User: A tryptophan lies among leucines and other aromatic residues in this site on a Rab-GAP TBC domain-containing protein. How does the starting minibinder sit on it?

Target: MPREQLDVVEADSFWCVSALLDTIQDNYTFAQPGIQRKIVQLKHLMSRVDRQLHQHLESHGIEYLQFAFRWMNNLLMREIPLRATIRLWDTYLSERNGFSQFHGYVCAAFLRMWSKQLQAEKDFQGIMILLQSLPTHSWGDQQICELTADAYSLMSVFEGAKNHLINESTPSAQS

Starting binder: MDLFEELRKVLEENPGLSDPGKIAIILMKRIFELGFEDDPEFAGLSFQEIIEIVKRELEEYRRRN

The two are predicted to dock like this:
Amino acid sequence: MPREQLDVVEADSFWCVSALLDTIQDNYTFAQPGIQRKIVQLKHLMSRVDRQLHQHLESHGIEYLQFAFRWMNNLLMREIPLRATIRLWDTYLSERNGFSQFHGYVCAAFLRMWSKQLQAEKDFQGIMILLQSLPTHSWGDQQICELTADAYSLMSVFEGAKNHLINESTPSAQS
Amino acid sequence: MDLFEELRKVLEENPGLSDPGKIAIILMKRIFELGFEDDPEFAGLSFQEIIEIVKRELEEYRRRN
């Protein structure tokens, strides 16, 4: 068989396998509303709402992806008790335009609640152990009420500021 | 536990709801209330994977109804 025909057969086999892998990856990535983008947005939000914590994480080599992927991928169900998760999700069900944007602010509020404890950790390992096992075992309705109130406060401030900047940049779209 | 049977019940009980994320939350709450959070069919799925299942089943449900 000529080398060109052999290369075509190999390329066709690679293409079939690559298309299958892309389909599997697209199912997971397409179901994800841009988790990587949401994590970048969380990082930028934290740099504004808790600069000391953000700088503490950065200076110790903590990547937001290392802890926040699970928060986004599982809607915090892996981080808080079942009853508290249900209370949080009841709030998500009441969001008129969906909850995806609100969840980003919930994650920011959630991270900020541990700001003092995280800043008391002196090295990468201590910070990561705490981030992966935040002490939420006793959380109930009160903690979720505080969490969601803080998240709404953040969303109100940042979406108001964002809309102001967008209006200055594209006044016809925002008038 | 049959995840698709439970999803079909959720769709029947919520005929005006079309948001796959909210349907996924309701489904997950139902599974937790039934005590099936550790069932192998459910426990291995992320929330995002459940949304994709919901999207596909919602289209099928509407086609048949």

Reply: On binder helix 2, Ile25, Met28 and Phe32 gather around the target's Trp89, while Lys22 and Lys29 make polar contacts. On helix 4, Phe47 and Gln48 meet the region around target Asn73. All structures and binding effects here come from computation rather than experiment.

User: What does the substitution Q48L do in the first round?

Reply: It is predicted to be deleterious. Binder Gln48 rests against target Ile35 and Asn73, whereas leucine keeps only Ile35 and the binder shifts. A polar amide probably suits the neighbourhood of Asn73 better than a hydrocarbon does.

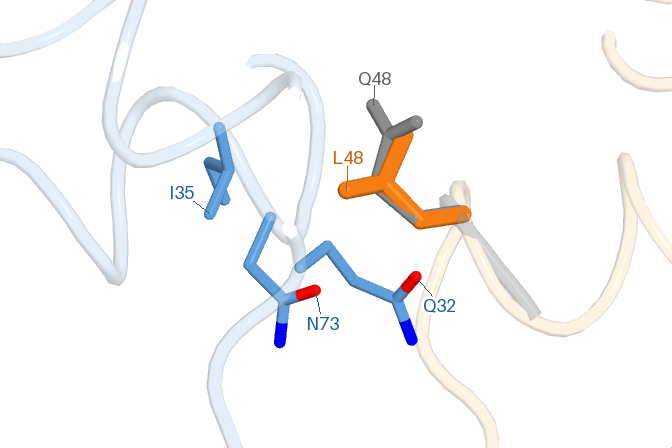
Q48L beside target Gln32, Ile35 and Asn73 (blue), with the old side chain (gray) overlaid on the pose of the new (orange). In every panel, a dashed line is a polar contact in that particular model; the text follows the consensus of the predictions, so the two can differ.

User: And G21L, in helix 2?

Reply: Predicted affinity decreases sharply. Binder Gly21 only grazes target Phe99, and with leucine no reliable binding mode emerges. Having no side chain, glycine may let the helix approach where leucine cannot fit.

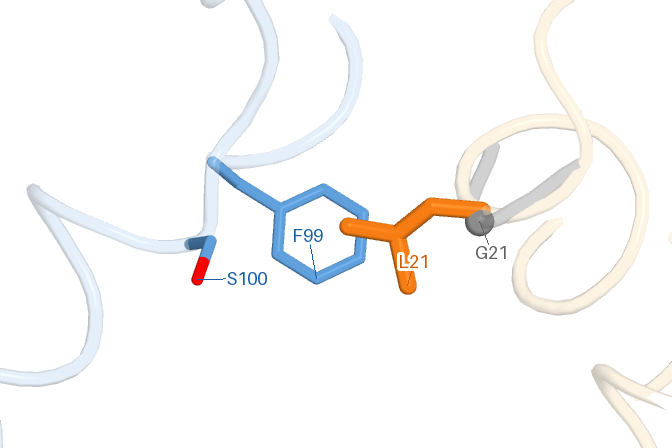
G21L overlaid on the earlier pose, with target Phe99 and Ser100.

User: What about E49W, in helix 4?

Reply: It is predicted to be severely damaging. Binder Glu49 just brushes target Tyr28, and the tryptophan variant cannot be placed with confidence. This edge of the interface may lack room for a large ring.

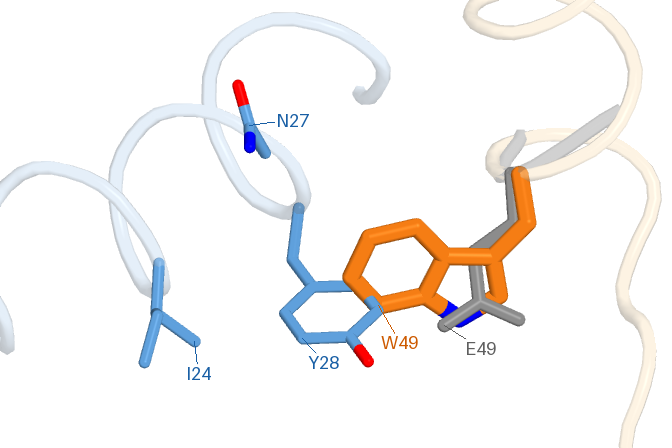
E49W overlaid on the earlier pose, with target Ile24, Asn27 and Tyr28.

User: How does K55D fare?

Reply: Predicted affinity decreases. Neither lysine nor aspartate at this helix 4 position touches the target consistently, so the contacts do not explain the cost of reversing the charge.

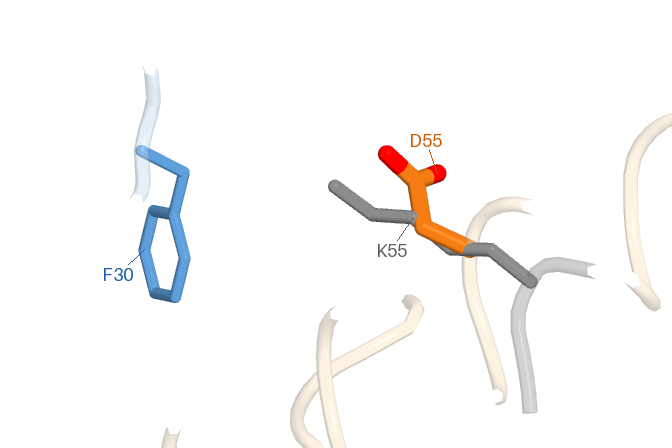
K55D with target Phe30.

User: What happens with F47A?

Reply: It is predicted to be damaging. Binder Phe47 lies against target Asn74, Leu75 and Phe99, and its backbone hydrogen-bonds to that of Asn73. Alanine hardly reaches Asn73, and the binder adopts a different pose. The lost hydrophobic bulk probably helps hold the backbone in place.

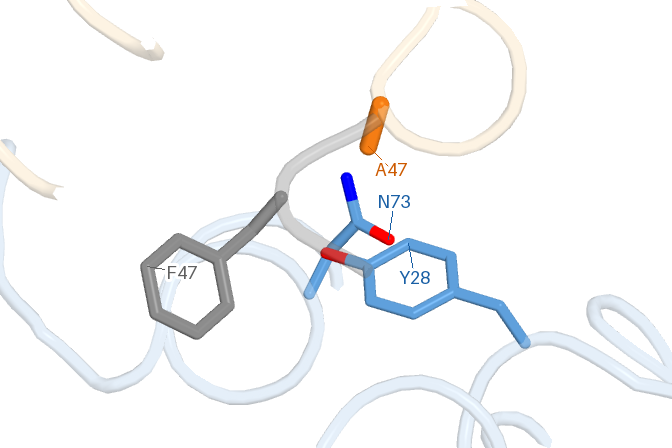
F47A with target Tyr28 and Asn73, the old binder overlaid on the new pose.

User: And E52D?

Reply: This is predicted to be deleterious. Neither acid at this helix 4 position has a lasting target contact, but binder Gln48, a turn away, loses its packing against target Asn73. The effect may therefore be indirect.

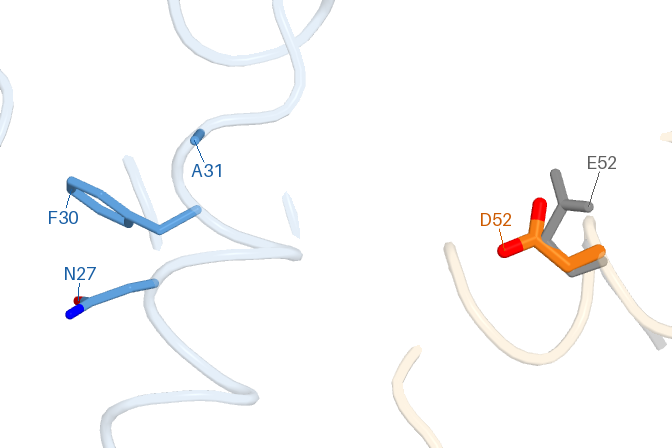
E52D with target Asn27, Phe30 and Ala31.

User: What does E49K do?

Reply: Predicted affinity decreases. Binder position 49 loses its faint contact with target Tyr28, and the binder moves, bringing its Lys29 against target Ile86. A new contact thus need not mean a better design.

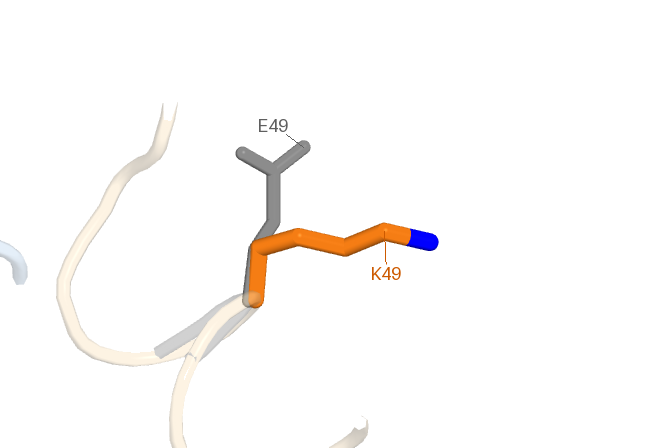
E49K, the old binder overlaid on the new pose, with no target residue near enough to draw.

User: How about E52N?

Reply: It is predicted to be damaging. Binder position 52 still makes no steady contact, and Gln48 again comes off target Asn73. Since aspartate keeps the charge and also fares worse, glutamate's length or stronger helix preference may be what matters.

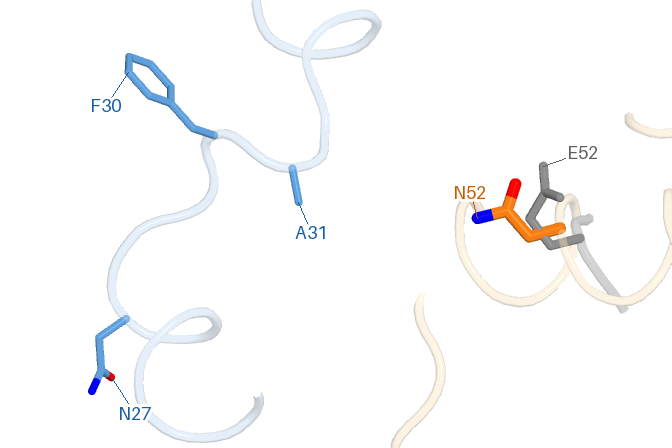
E52N with target Asn27, Phe30 and Ala31.

User: What comes of Q48N?

Reply: Predicted affinity increases, and Q48N enters the working design. Binder Asn48 retains the packing against target Ile35 and Asn73, and gains hydrogen bonding to Asn73, including a link between their backbones. Shortening the amide side chain by one carbon plausibly lets the chains draw closer.

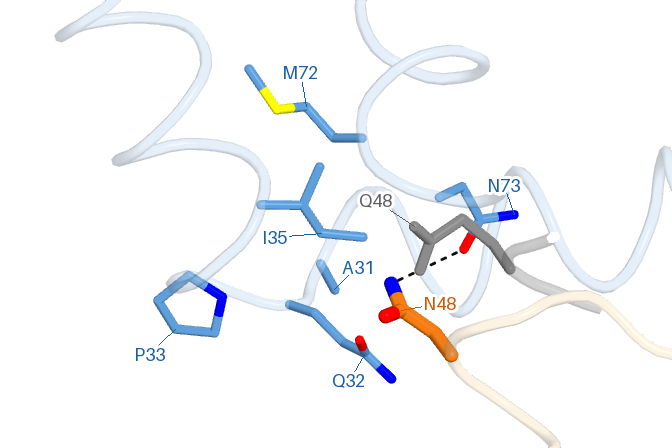
Q48N with target residues including Gln32, Ile35, Met72 and Asn73.

User: What does F47I do on that background?

Reply: It is predicted to be beneficial and is carried forward. Like phenylalanine, binder Ile47 contacts target Asn74 and Leu75 and hydrogen-bonds to Asn74 through its backbone, but it trades Phe99 for Met77 and Trp89. The pose shifts, and binder Asn48 gives up a hydrogen bond to target Asn73. The compact, branched side chain seems to fit well enough to outweigh that loss.

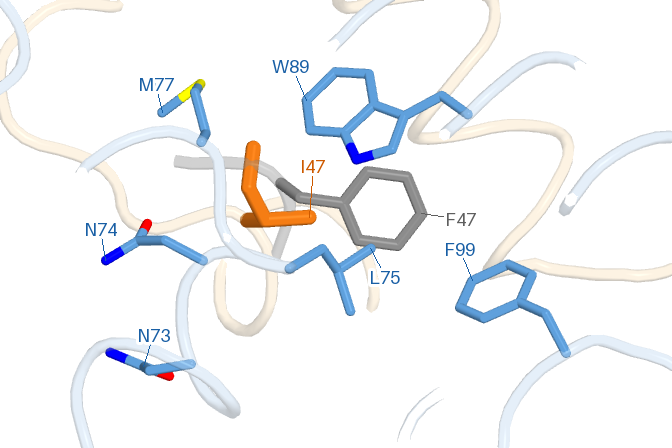
F47I with target Asn73, Asn74, Leu75, Met77, Trp89 and Phe99.

User: And M28S, in helix 2?

Reply: It is predicted to be advantageous, so the working design becomes Q48N+F47I+M28S. Binder Met28 touches target Met77 and Trp89, while serine keeps only Trp89, and the pose adjusts. Because binder Ile47 also reaches those residues, a smaller side chain here may relieve crowding, though the contacts alone do not explain the gain.

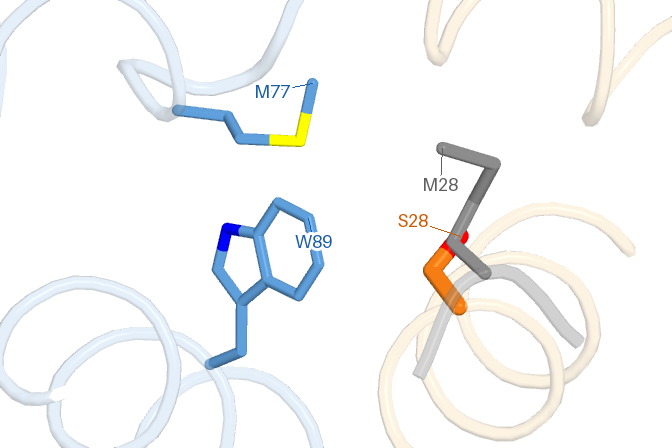
M28S with target Met77 and Trp89.

User: How does the round with I47M go?

Reply: Predicted affinity decreases steeply. Binder Ile47 combines backbone hydrogen bonds to target Asn73 and Asn74 with packing against Leu75, Met77 and Trp89, whereas methionine yields no dependable pose. It is hydrophobic too, but its flexible, unbranched chain may be the wrong shape.

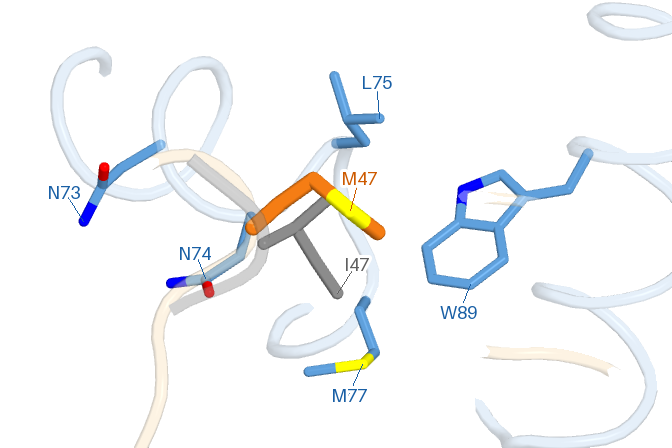
I47M overlaid on the earlier pose, with target Asn73, Asn74, Leu75, Met77 and Trp89.

User: What about G44S, in helix 3?

Reply: It is predicted to be strongly deleterious. Neither residue has a steady target contact, so the interface offers no explanation. Glycine may permit a backbone shape that the binder needs just before helix 4.

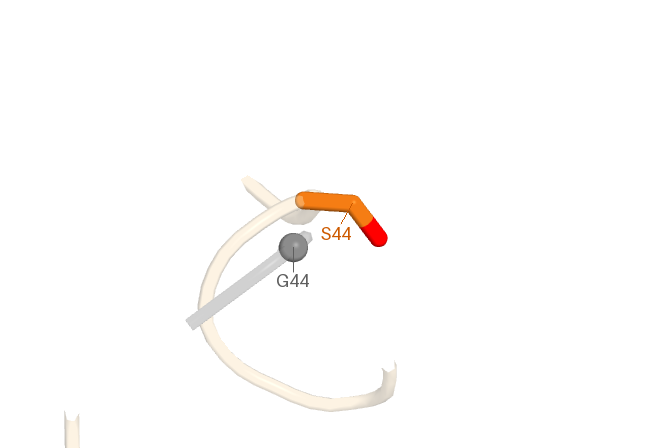
G44S, with no target residue near enough to draw.

User: And E5R, in helix 1?

Reply: It is predicted to be neutral. Neither side chain engages the target consistently, which fits the indifference to charge. The working design keeps Glu5.

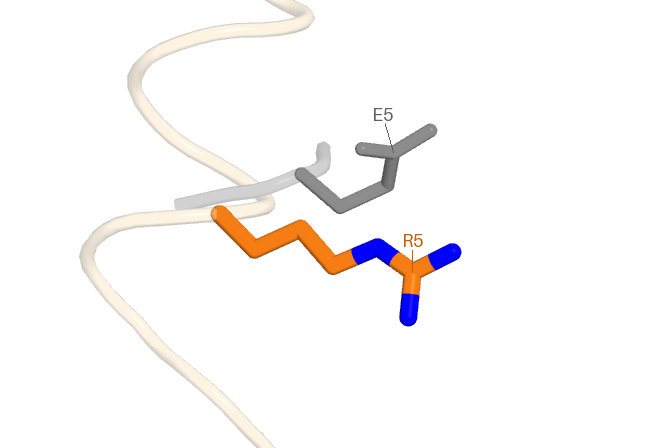
E5R, with no target residue in drawing range.

User: What does I23L do?

Reply: It is predicted to be tolerated, with no real gain, and is not kept. Although on helix 2, binder position 23 makes no lasting target contact with either of these similar side chains.

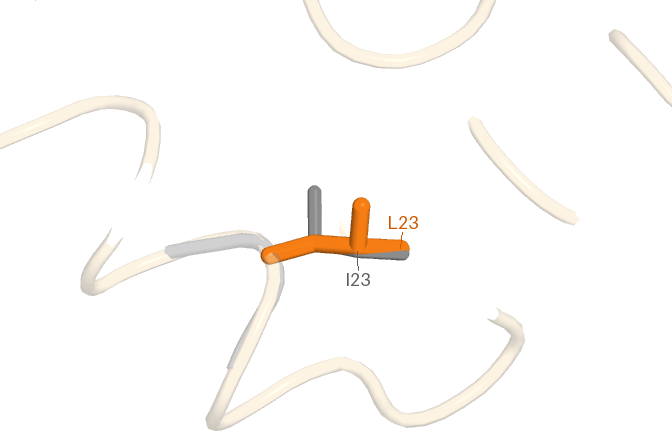
I23L, the old binder overlaid on the new pose, with no target residue in drawing range.

User: And I25A, on the same helix?

Reply: It is predicted to be highly damaging. Binder Ile25 nestles among target Leu75, Trp89, Tyr92, Leu93 and Phe99, and the alanine variant finds no convincing placement. A methyl group probably leaves this hydrophobic hollow unfilled.

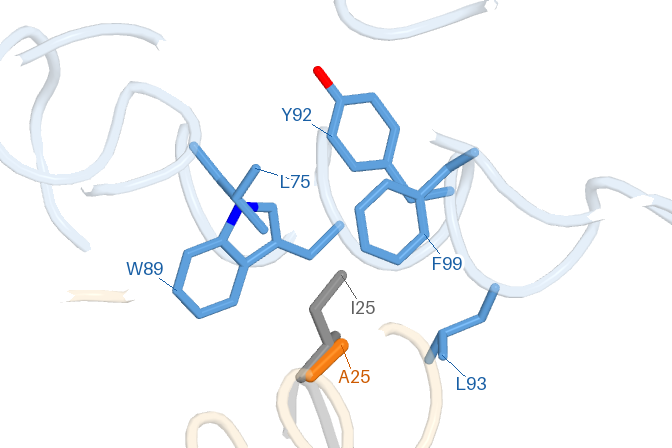
I25A overlaid on the earlier pose, with target Leu75, Trp89, Tyr92, Leu93 and Phe99.

User: How does I47Y fare?

Reply: Predicted affinity decreases greatly. The fit of binder Ile47 against target Leu75, Met77 and Trp89 gives way to an uncertain pose. Phenylalanine is accommodated in the starting design, so the trouble may be tyrosine's hydroxyl, or less room for a ring after the intervening substitutions.

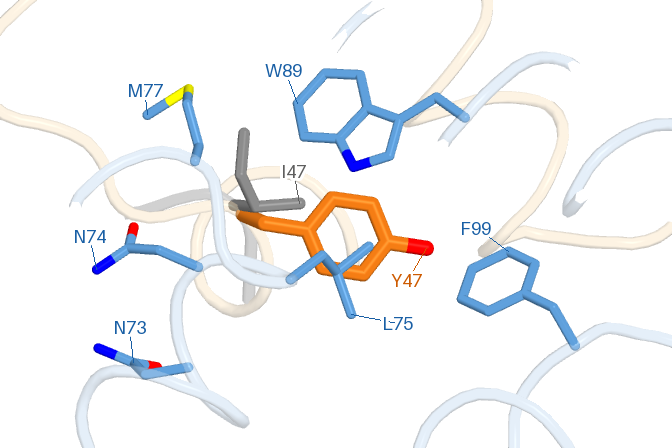
I47Y overlaid on the earlier pose, with target residues including Leu75, Met77, Trp89 and Phe99.

User: What about I47Q?

Reply: It is predicted to be severely deleterious. In place of isoleucine's packing and backbone hydrogen bonds, there is no trustworthy arrangement to inspect. Burying a polar amide against target Leu75, Met77 and Trp89 would probably be costly.

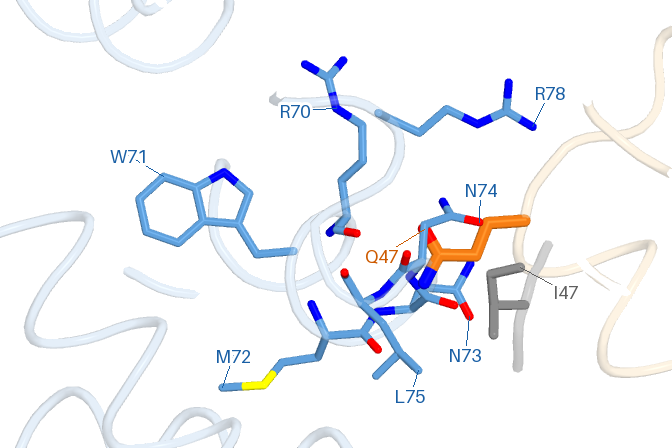
I47Q overlaid on the earlier pose, with target residues including Asn73, Asn74, Leu75 and Arg78.

User: What happens with K22H?

Reply: Predicted affinity decreases by a wide margin. Binder Lys22, on helix 2, lies along target Leu93 and Phe99 and hydrogen-bonds to the backbone of Leu93 and Glu95. Histidine retains only the Leu93 packing, and the binder shifts. It probably lacks the reach and dependable positive charge that suit those backbone carbonyls.

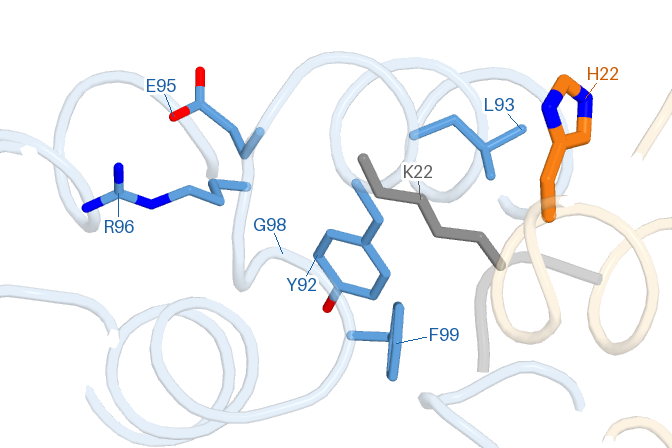
K22H with target residues including Leu93, Glu95, Arg96 and Phe99.

User: Which design comes out best overall?

Reply: Q48N+F47I+M28S is predicted to bind far better than the start, with a confidently modelled interface.

Its sequence: MDLFEELRKVLEENPGLSDPGKIAIILSKRIFELGFEDDPEFAGLSINEIIEIVKRELEEYRRRN

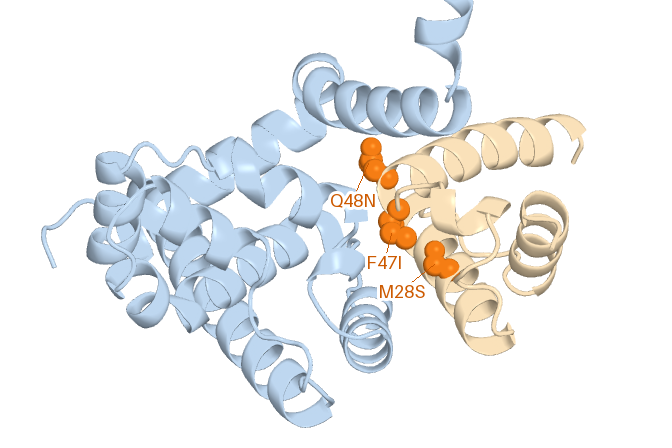
The final complex, with the target pale blue, the binder pale orange and the substituted side chains as orange spheres.

User: So what does this target want from a binder?

Reply: The predictions favor branched hydrophobic side chains at binder positions 25 and 47, with isoleucine at each covering the patch around target Leu75 and Trp89. Beside them, they favor a small serine at 28. At the edges, they favor a long, charged Lys22 reaching the target backbone at Leu93 and Glu95, and a short amide at 48, where the binder backbone pairs with target Asn73.

The final model also has binder Ile26 against target Leu93, binder Phe32 against target Met77, Leu82 and Trp89, a salt bridge from binder Lys29 to target Asp90, and a hydrogen bond from binder Ser46 to target Asn73. No round tests these positions.

In the binder, the predictions disfavor alanine at 25 or 47, methionine, tyrosine or glutamine at 47, leucine at 48 and histidine at 22. They also favor keeping Gly21, Gly44, Glu49, Glu52 and Lys55, which touch the target little or not at all, yet lose predicted affinity with every replacement tried.